# Swapping residues in a nanobody against a DUF1659 protein

The target is a DUF1659 domain-containing protein from Lentilactobacillus.

Target sequence: MSNRAWMKSNVTYTFVGEGHEKGVKHSFAHIAQNVSADQIVDFAGVLKELTGDRVIDATIATTDHVGVE

Starting nanobody, numbered sequentially along the chain: QVQLQESGGGLVQPGGSLRLSCAASGLTSSKSAVGWFRQAPGKEREFVAMINWGGGRTDYADSVKGRFTISRDNGKNTVYLQMDSLKPEDTAVYYCAAGLYLPYFAAQELLYTSWGQGTQVTVSS

Here is the predicted structure of the unmutated complex.
Amino acid sequence: MSNRAWMKSNVTYTFVGEGHEKGVKHSFAHIAQNVSADQIVDFAGVLKELTGDRVIDATIATTDHVGVE
Amino acid sequence: QVQLQESGGGLVQPGGSLRLSCAASGLTSSKSAVGWFRQAPGKEREFVAMINWGGGRTDYADSVKGRFTISRDNGKNTVYLQMDSLKPEDTAVYYCAAGLYLPYFAAQELLYTSWGQGTQVTVSS
């Protein structure tokens, strides 16, 4: 039994393409708990199709709540 | 092409109920998601609920879990959103949307490529 519980996850992708060859970042909130690397890559594939950009990096940030009482 | 038409919106008192309907035509893939988004005045459009067309899996925003129920009528290709215990905070234009079902990303609006025109829900005394 843990006082620590998942609260939220965000994934940030880095895109490169025409007009932003140095890369541009975009974050997506409301990612479900326990998303895997394969699933993050699947979504990157959708983003590539929609934008025409290459996705060169993805990072995940997860926030947990810690009960102190 | 997928075409979506919402109905069932209206004015209701706090604590009341409404049932929204979304008539869907042109959905042919078991991998599709059909869902509801809402936009309150002055706020960004937000995910409410979805159902996977093929498998019937559902997901809900935390703010509506336990109060709203999404379901599907196989005979008419209609998706319903039963909204119970309505609160003033639920006041919004509700949009039906359809798109690709990706597990863990069901709330991502960009996956929904077909949209209805919206139906107003107002919760006020």

Binding has not been measured, and every structure and outcome here is a computed prediction.

## Trial 1

Problem: Do P103→Y and Y104→G, together in the binder's CDR3 loop, improve predicted binding?

Solution: Yes, and the pair becomes the parent, the design that further swaps build on. P103 has no steady contact, whereas Y103 rests against target Q39. G104 gives up the tyrosine's packing along target A32 to V35 and Q39 but keeps the backbone hydrogen bond to A32. Binder L102 also gains target D42. Neither swap can take the credit alone.

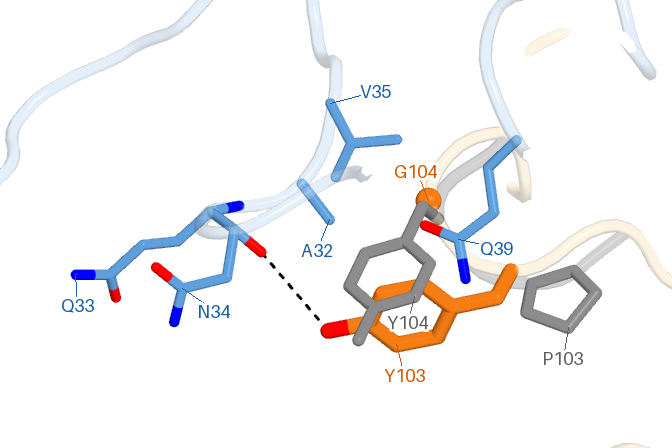
P103→Y and Y104→G beside target A32 to V35 and Q39, with old side chains gray, new ones orange and target residues blue. Throughout, dashed lines are the polar contacts of just the one model drawn; the description keeps to bonds found in a majority of the models.

## Trial 2

Problem: F105→L with L111→S: keep or toss, going by predicted binding?

Solution: Toss; it worsens greatly, and the model finds no reliable placement for the binder. In the parent, F105 nestles among target I31, V35, Q39, I40 and F43, while L111 touches target F43 and V46. Both swaps remove hydrophobic surface from a largely nonpolar patch, but their shares of the loss cannot be separated here.

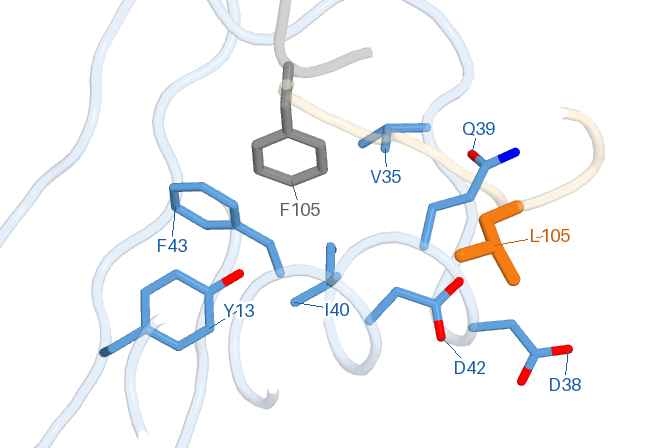
F105→L laid onto the parent's pose, near target V35, Q39, I40 and F43.

## Trial 3

Problem: Might the L111→Y variant be expected to bind more poorly?

Solution: Yes, far more poorly, so L111 stays. Leucine lies against F43 and V46 on the target's helix, but with tyrosine the binder has no convincing pose. A broad, rigid ring with a polar tip probably fits badly where the branched leucine sits.

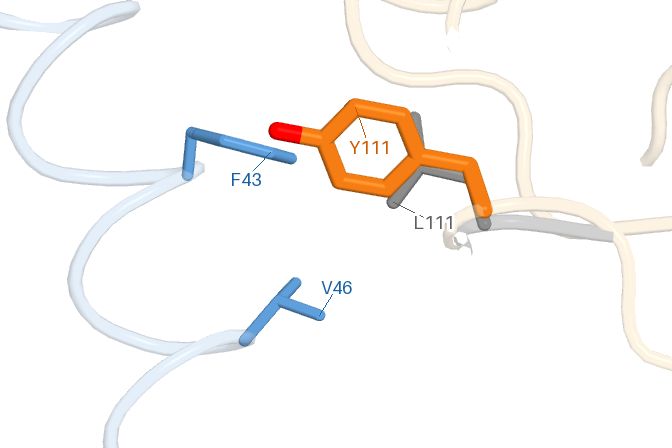
L111→Y superimposed on the parent's pose, beside target F43 and V46.

## Trial 4

Problem: True or false: the Y103→N variant would outperform the parent in predicted binding.

Solution: False, the two roughly tie, and Y103 is retained. The tyrosine's packing against target Q39 gives way to a backbone hydrogen bond with the same residue. In this parent, one interaction seems to be worth about as much as the other.

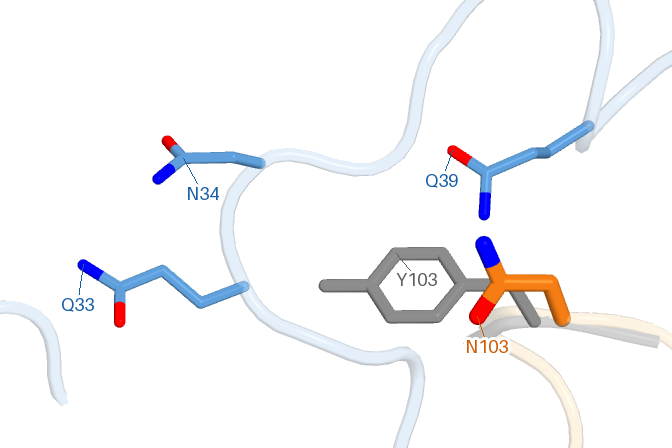
Y103→N with target Q33, N34 and Q39.

## Trial 5

Problem: Does L110→E give the binder better predicted affinity than the parent has?

Solution: Yes, and E110 is carried forward. Leucine touches target F28, F43, L47 and L50, and glutamate keeps these except for F28. Elsewhere, binder Y103 gains target V35. Glutamate's carbon stem can lie along nonpolar groups while its charged tip stays in water, which may be why it is tolerated. The contacts do not clearly explain why it is preferred.

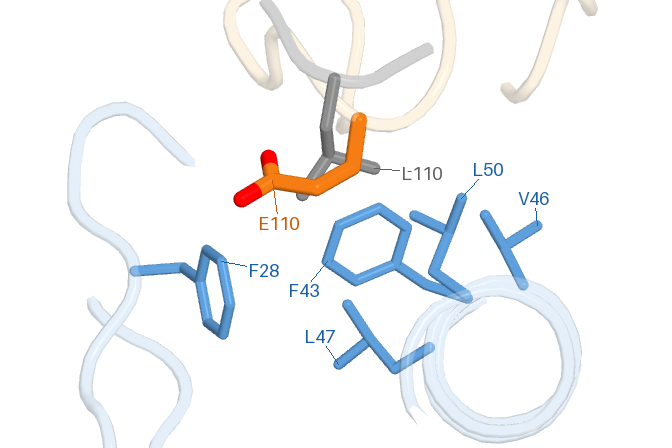
L110→E among target F28, F43, L47 and L50.

## Trial 6

Problem: Does L111→S on its own represent an improvement in predicted binding?

Solution: No, a large regression, and it is dropped. Where leucine meets target F43 and V46, the small, polar serine only grazes F43. Binder L102 also loses target D42 and F43, and binder Y103 trades target V35 for A32. L111 appears to help seat the rest of the loop as well as making its own contacts.

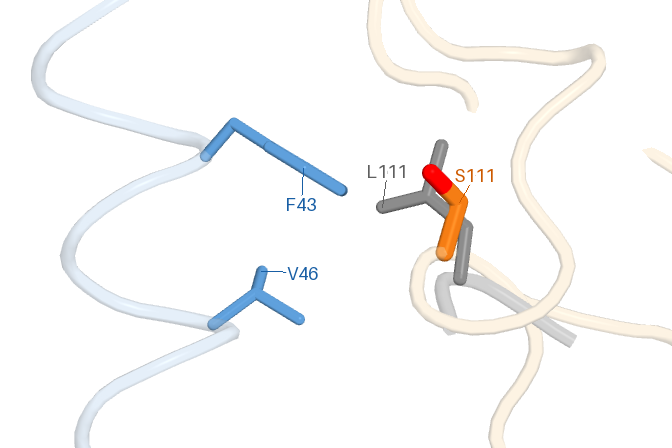
L111→S next to target F43 and V46.

## Trial 7

Problem: Y103→D: keep or toss, as far as computed binding goes?

Solution: Toss; it worsens. In the current parent, Y103 hydrogen-bonds to the backbone of target Q33 and leans on target V35 and Q39. Aspartate forms hydrogen bonds with Q39 but loses the other partners. Asparagine tied earlier, before the tyrosine had these extra contacts, so the loss could reflect shorter reach, the new charge or both.

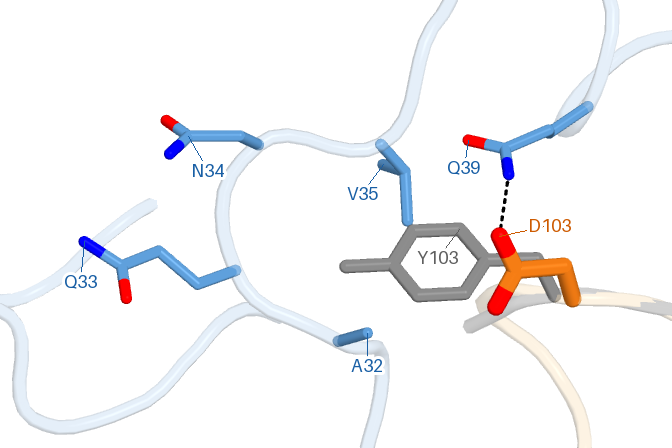
Y103→D near target Q33, V35 and Q39.

## Trial 8

Problem: Should the G104→M variant be expected to bind more poorly?

Solution: Yes, much more poorly, and glycine remains. G104 pairs its backbone with that of target A32, whereas the methionine variant cannot be placed with confidence. A side chain here may crowd neighboring Y103 or restrict a backbone shape that glycine adopts easily.

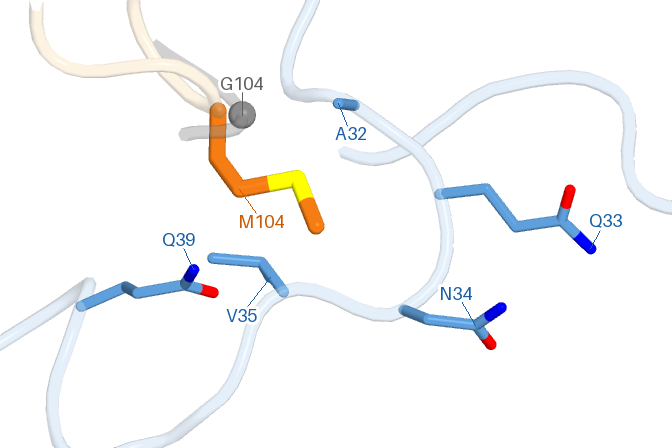
G104→M alongside target A32 to V35 and Q39.

## Trial 9

Problem: True or false: L111→F would beat the parent in modelled binding.

Solution: False, it falls far short and is discarded. Leucine's fit against target F43 and V46 is replaced by an uncertain pose. Phenylalanine has no hydroxyl, so polarity alone is unlikely to account for the tyrosine result. With serine also faring badly, the site seems to need a hydrophobic group of about leucine's size and shape.

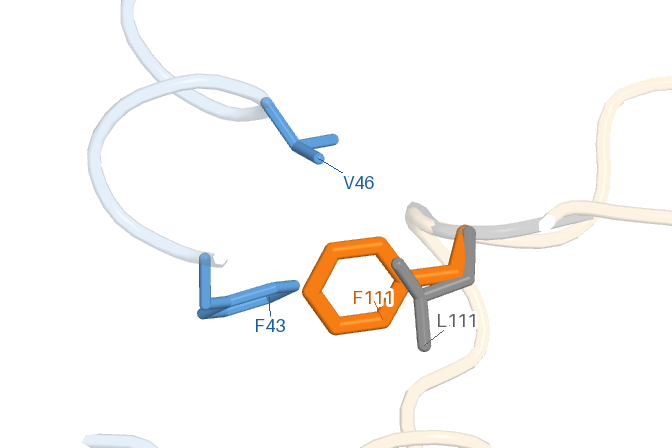
L111→F overlaid on the parent's pose, by target F43 and V46.

## Trial 10

Problem: Do Y103→F and E110→A together give better predicted affinity?

Solution: No, poorer affinity, so neither is kept. F103 still meets target Q39 but loses V35 and, lacking a hydroxyl, the hydrogen bond to Q33. The short A110 touches target F43 but no longer reaches L47 or L50. Either set of losses could be responsible.

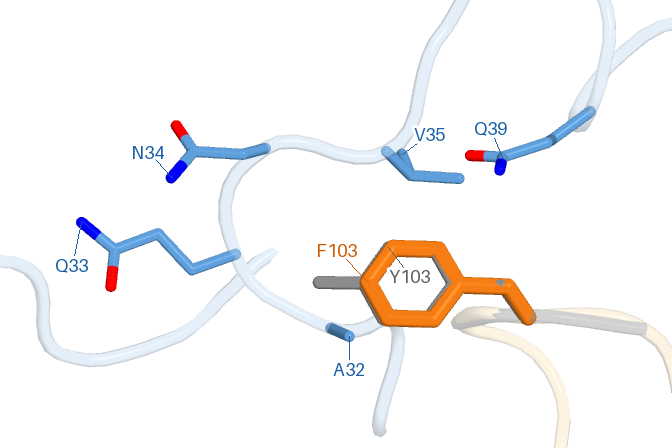
Y103→F beside target Q33, V35 and Q39.

## Trial 11

Problem: Is the E110→I variant an improvement in computed binding?

Solution: No, a regression, and E110 stays. Isoleucine touches the same target residues, F43, L47 and L50, but binder Y103 loses its hydrogen bond to target Q33 and its contact with V35. Branching close to the backbone might shift the loop. Since leucine also trails glutamate, a more hydrophobic side chain seems to be no advantage in itself.

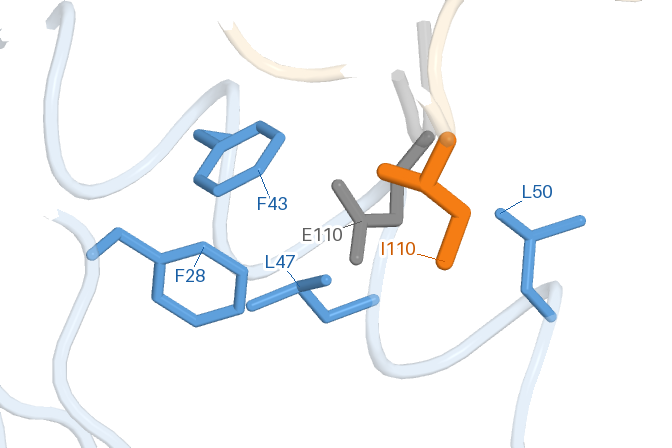
E110→I with target F28, F43, L47 and L50.

## Trial 12

Problem: L100→M with A107→G: keep or toss, on predicted binding?

Solution: Toss; it worsens. Position 100 only brushes target V46 with either side chain, and glycine at 107 loses alanine's faint touch on target H30. Binder E110 gains target F28, while binder Y103 loses target V35. These small changes explain little, though one or both swaps may alter how the loop holds its shape.

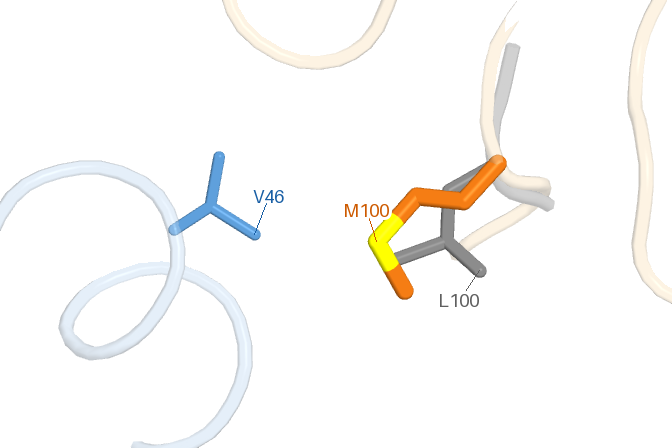
L100→M near target V46.

## Trial 13

Problem: Might L102→F be expected to weaken binding?

Solution: Yes, severely, and the parent is unchanged. L102 sits against D42 and F43 on the target's helix, but the phenylalanine variant has no dependable pose. The ring is probably too bulky for the space between the loop and the helix.

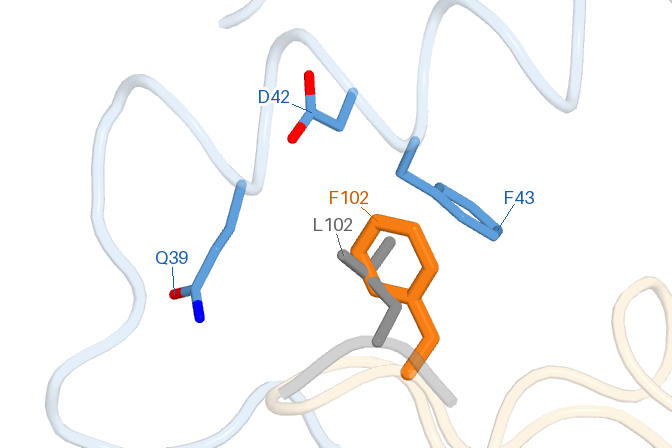
L102→F by target Q39, D42 and F43.

## Trial 14

Problem: True or false: E110→Y would outdo the parent in predicted binding.

Solution: False, it underperforms by a wide margin and is set aside. Tyrosine reaches target F28 and keeps L50, but leaves F43 and L47, and binder Y103 loses target V35. The ring seems unable to lie along the helix as the slender glutamate does.

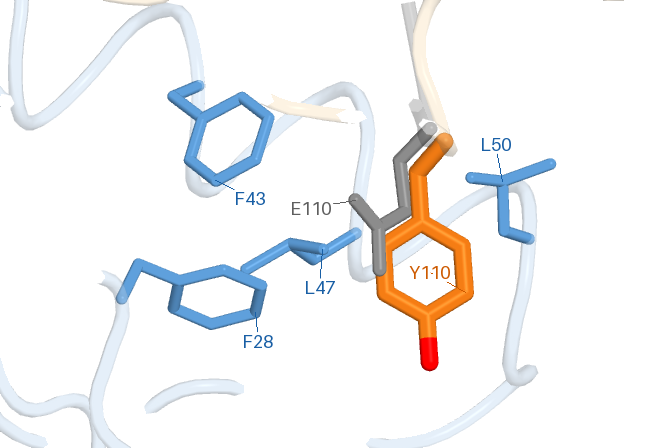
E110→Y among target F28, F43, L47 and L50.

## Trial 15

Problem: Does A106→P give the binder better computed affinity?

Solution: No, far poorer affinity, so A106 stays. Alanine has no steady contact, and proline just skims target H30. Binder F47 and A107 now press against H30 and binder D59 hydrogen-bonds to it, while binder Y103 loses target V35. Proline's constrained backbone may reshape the loop and tip the binder toward H30, at a cost the new contacts do not repay.

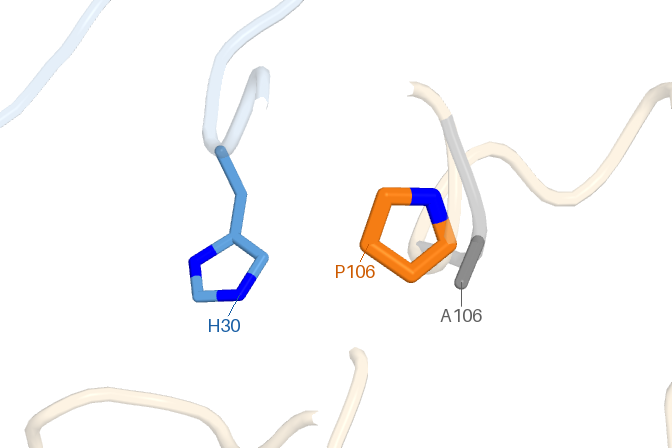
A106→P next to target H30.

## Trial 16

Problem: Does G104→Y, which restores the starting residue, improve predicted binding?

Solution: No, it is a large regression and is dropped. Y104 keeps the backbone bond to target A32, spreads along A32 to V35 and Q39, and adds a backbone hydrogen bond to Q39. However, binder Y103 loses its hold on target Q33, V35 and Q39. The tyrosines appear to compete for one surface, which fits the idea that glycine leaves room for Y103.

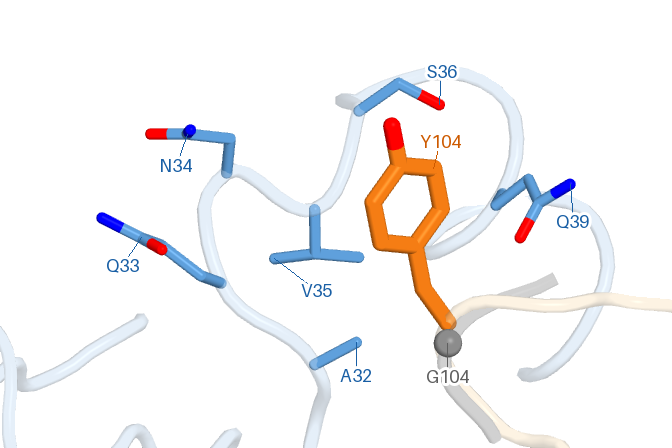
G104→Y along target A32 to S36 and Q39.

## Trial 17

Problem: L102→I: keep or toss, judging by modelled binding?

Solution: Keep; it improves, and this variant becomes the parent. Isoleucine retains leucine's contacts with target D42 and F43 and adds Q39, a helical turn away. The two side chains are the same size, so the gain likely comes from shape, with the shifted branch suiting the helix without phenylalanine's bulk.

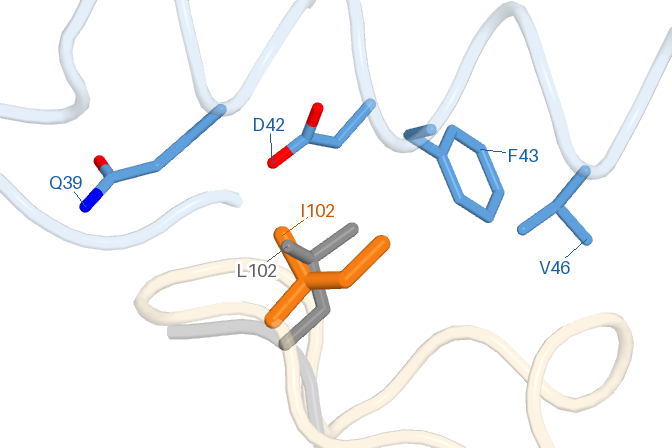
L102→I against target Q39, D42, F43 and V46.

## Trial 18

Problem: Might the F105→Q variant be expected to bind less well?

Solution: Yes, far less well, so F105 is retained. Its ring occupies the hollow formed by target I31, V35, Q39, I40 and F43, and with glutamine the binder's placement becomes uncertain. A flexible, polar amide is probably a poor substitute in such a hydrophobic site.

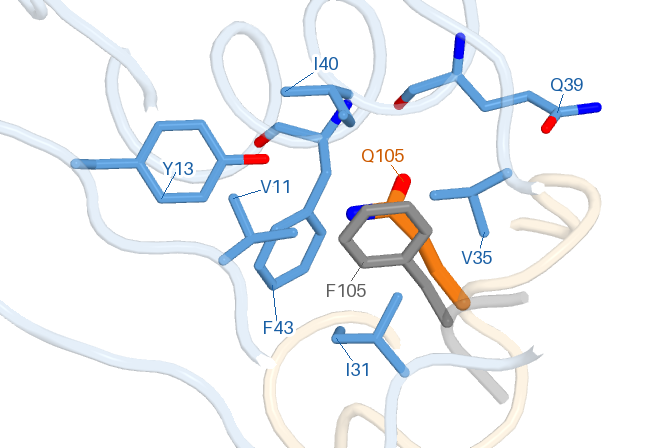
F105→Q laid over the parent's pose, among target I31, V35, Q39, I40 and F43.

## Trial 19

Problem: True or false: G104→N would surpass the parent in predicted binding.

Solution: False, it does far worse, and G104 stays. The parent's backbone pairing with target A32 gives way to a pose that cannot be trusted. Asparagine often stands in for glycine in turns, yet it fares badly like methionine and tyrosine, suggesting little room for a side chain while Y103 is present.

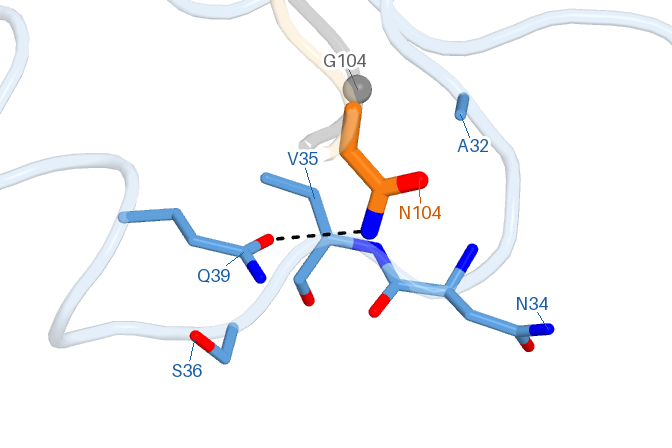
G104→N near target A32, N34, V35 and Q39.

## The best design and what the target wants

The best design comes from trial 17 and carries L102→I, P103→Y, Y104→G and L110→E. It is predicted to bind far better than the starting nanobody, with a confidently modelled interface.

Final sequence: QVQLQESGGGLVQPGGSLRLSCAASGLTSSKSAVGWFRQAPGKEREFVAMINWGGGRTDYADSVKGRFTISRDNGKNTVYLQMDSLKPEDTAVYYCAAGLYIYGFAAQEELYTSWGQGTQVTVSS

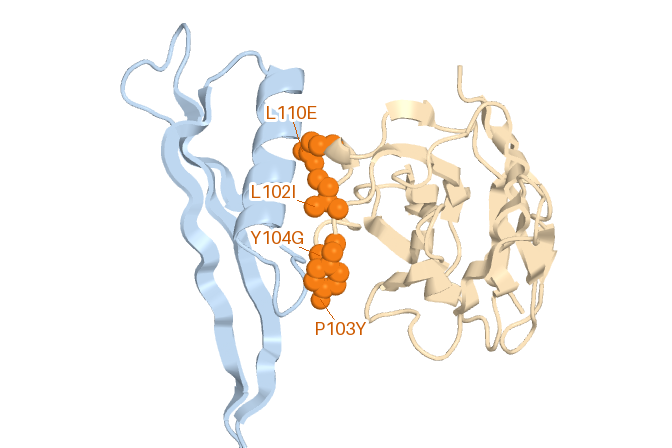
The whole final complex, with the target pale blue, the binder pale orange and side chains that differ from the start shown as orange spheres.

The predictions favor a CDR3 that gathers around target F43 with closely fitting side chains. Binder F105 supplies an aromatic ring for the hollow beside target I31, V35 and I40. Medium-sized aliphatic residues suit the helix, with binder I102 at target Q39, D42 and F43, and binder L111 at target F43 and V46. At binder position 110, glutamate does best along target F43, L47 and L50.

Against the target's loop, the models favor binder Y103, reaching target Q33 and V35, next to G104, which bonds to target A32 through its backbone. Binder Q108, never varied, touches target F28 and F43 and hydrogen-bonds to the backbone of A29.

The predictions disfavor aromatic rings at binder positions 102, 110 and 111, serine at 111, glutamine at 105, aspartate at 103, proline at 106 and every replacement tried for G104. New contacts do not guarantee better predicted binding, especially when a neighboring residue loses its own.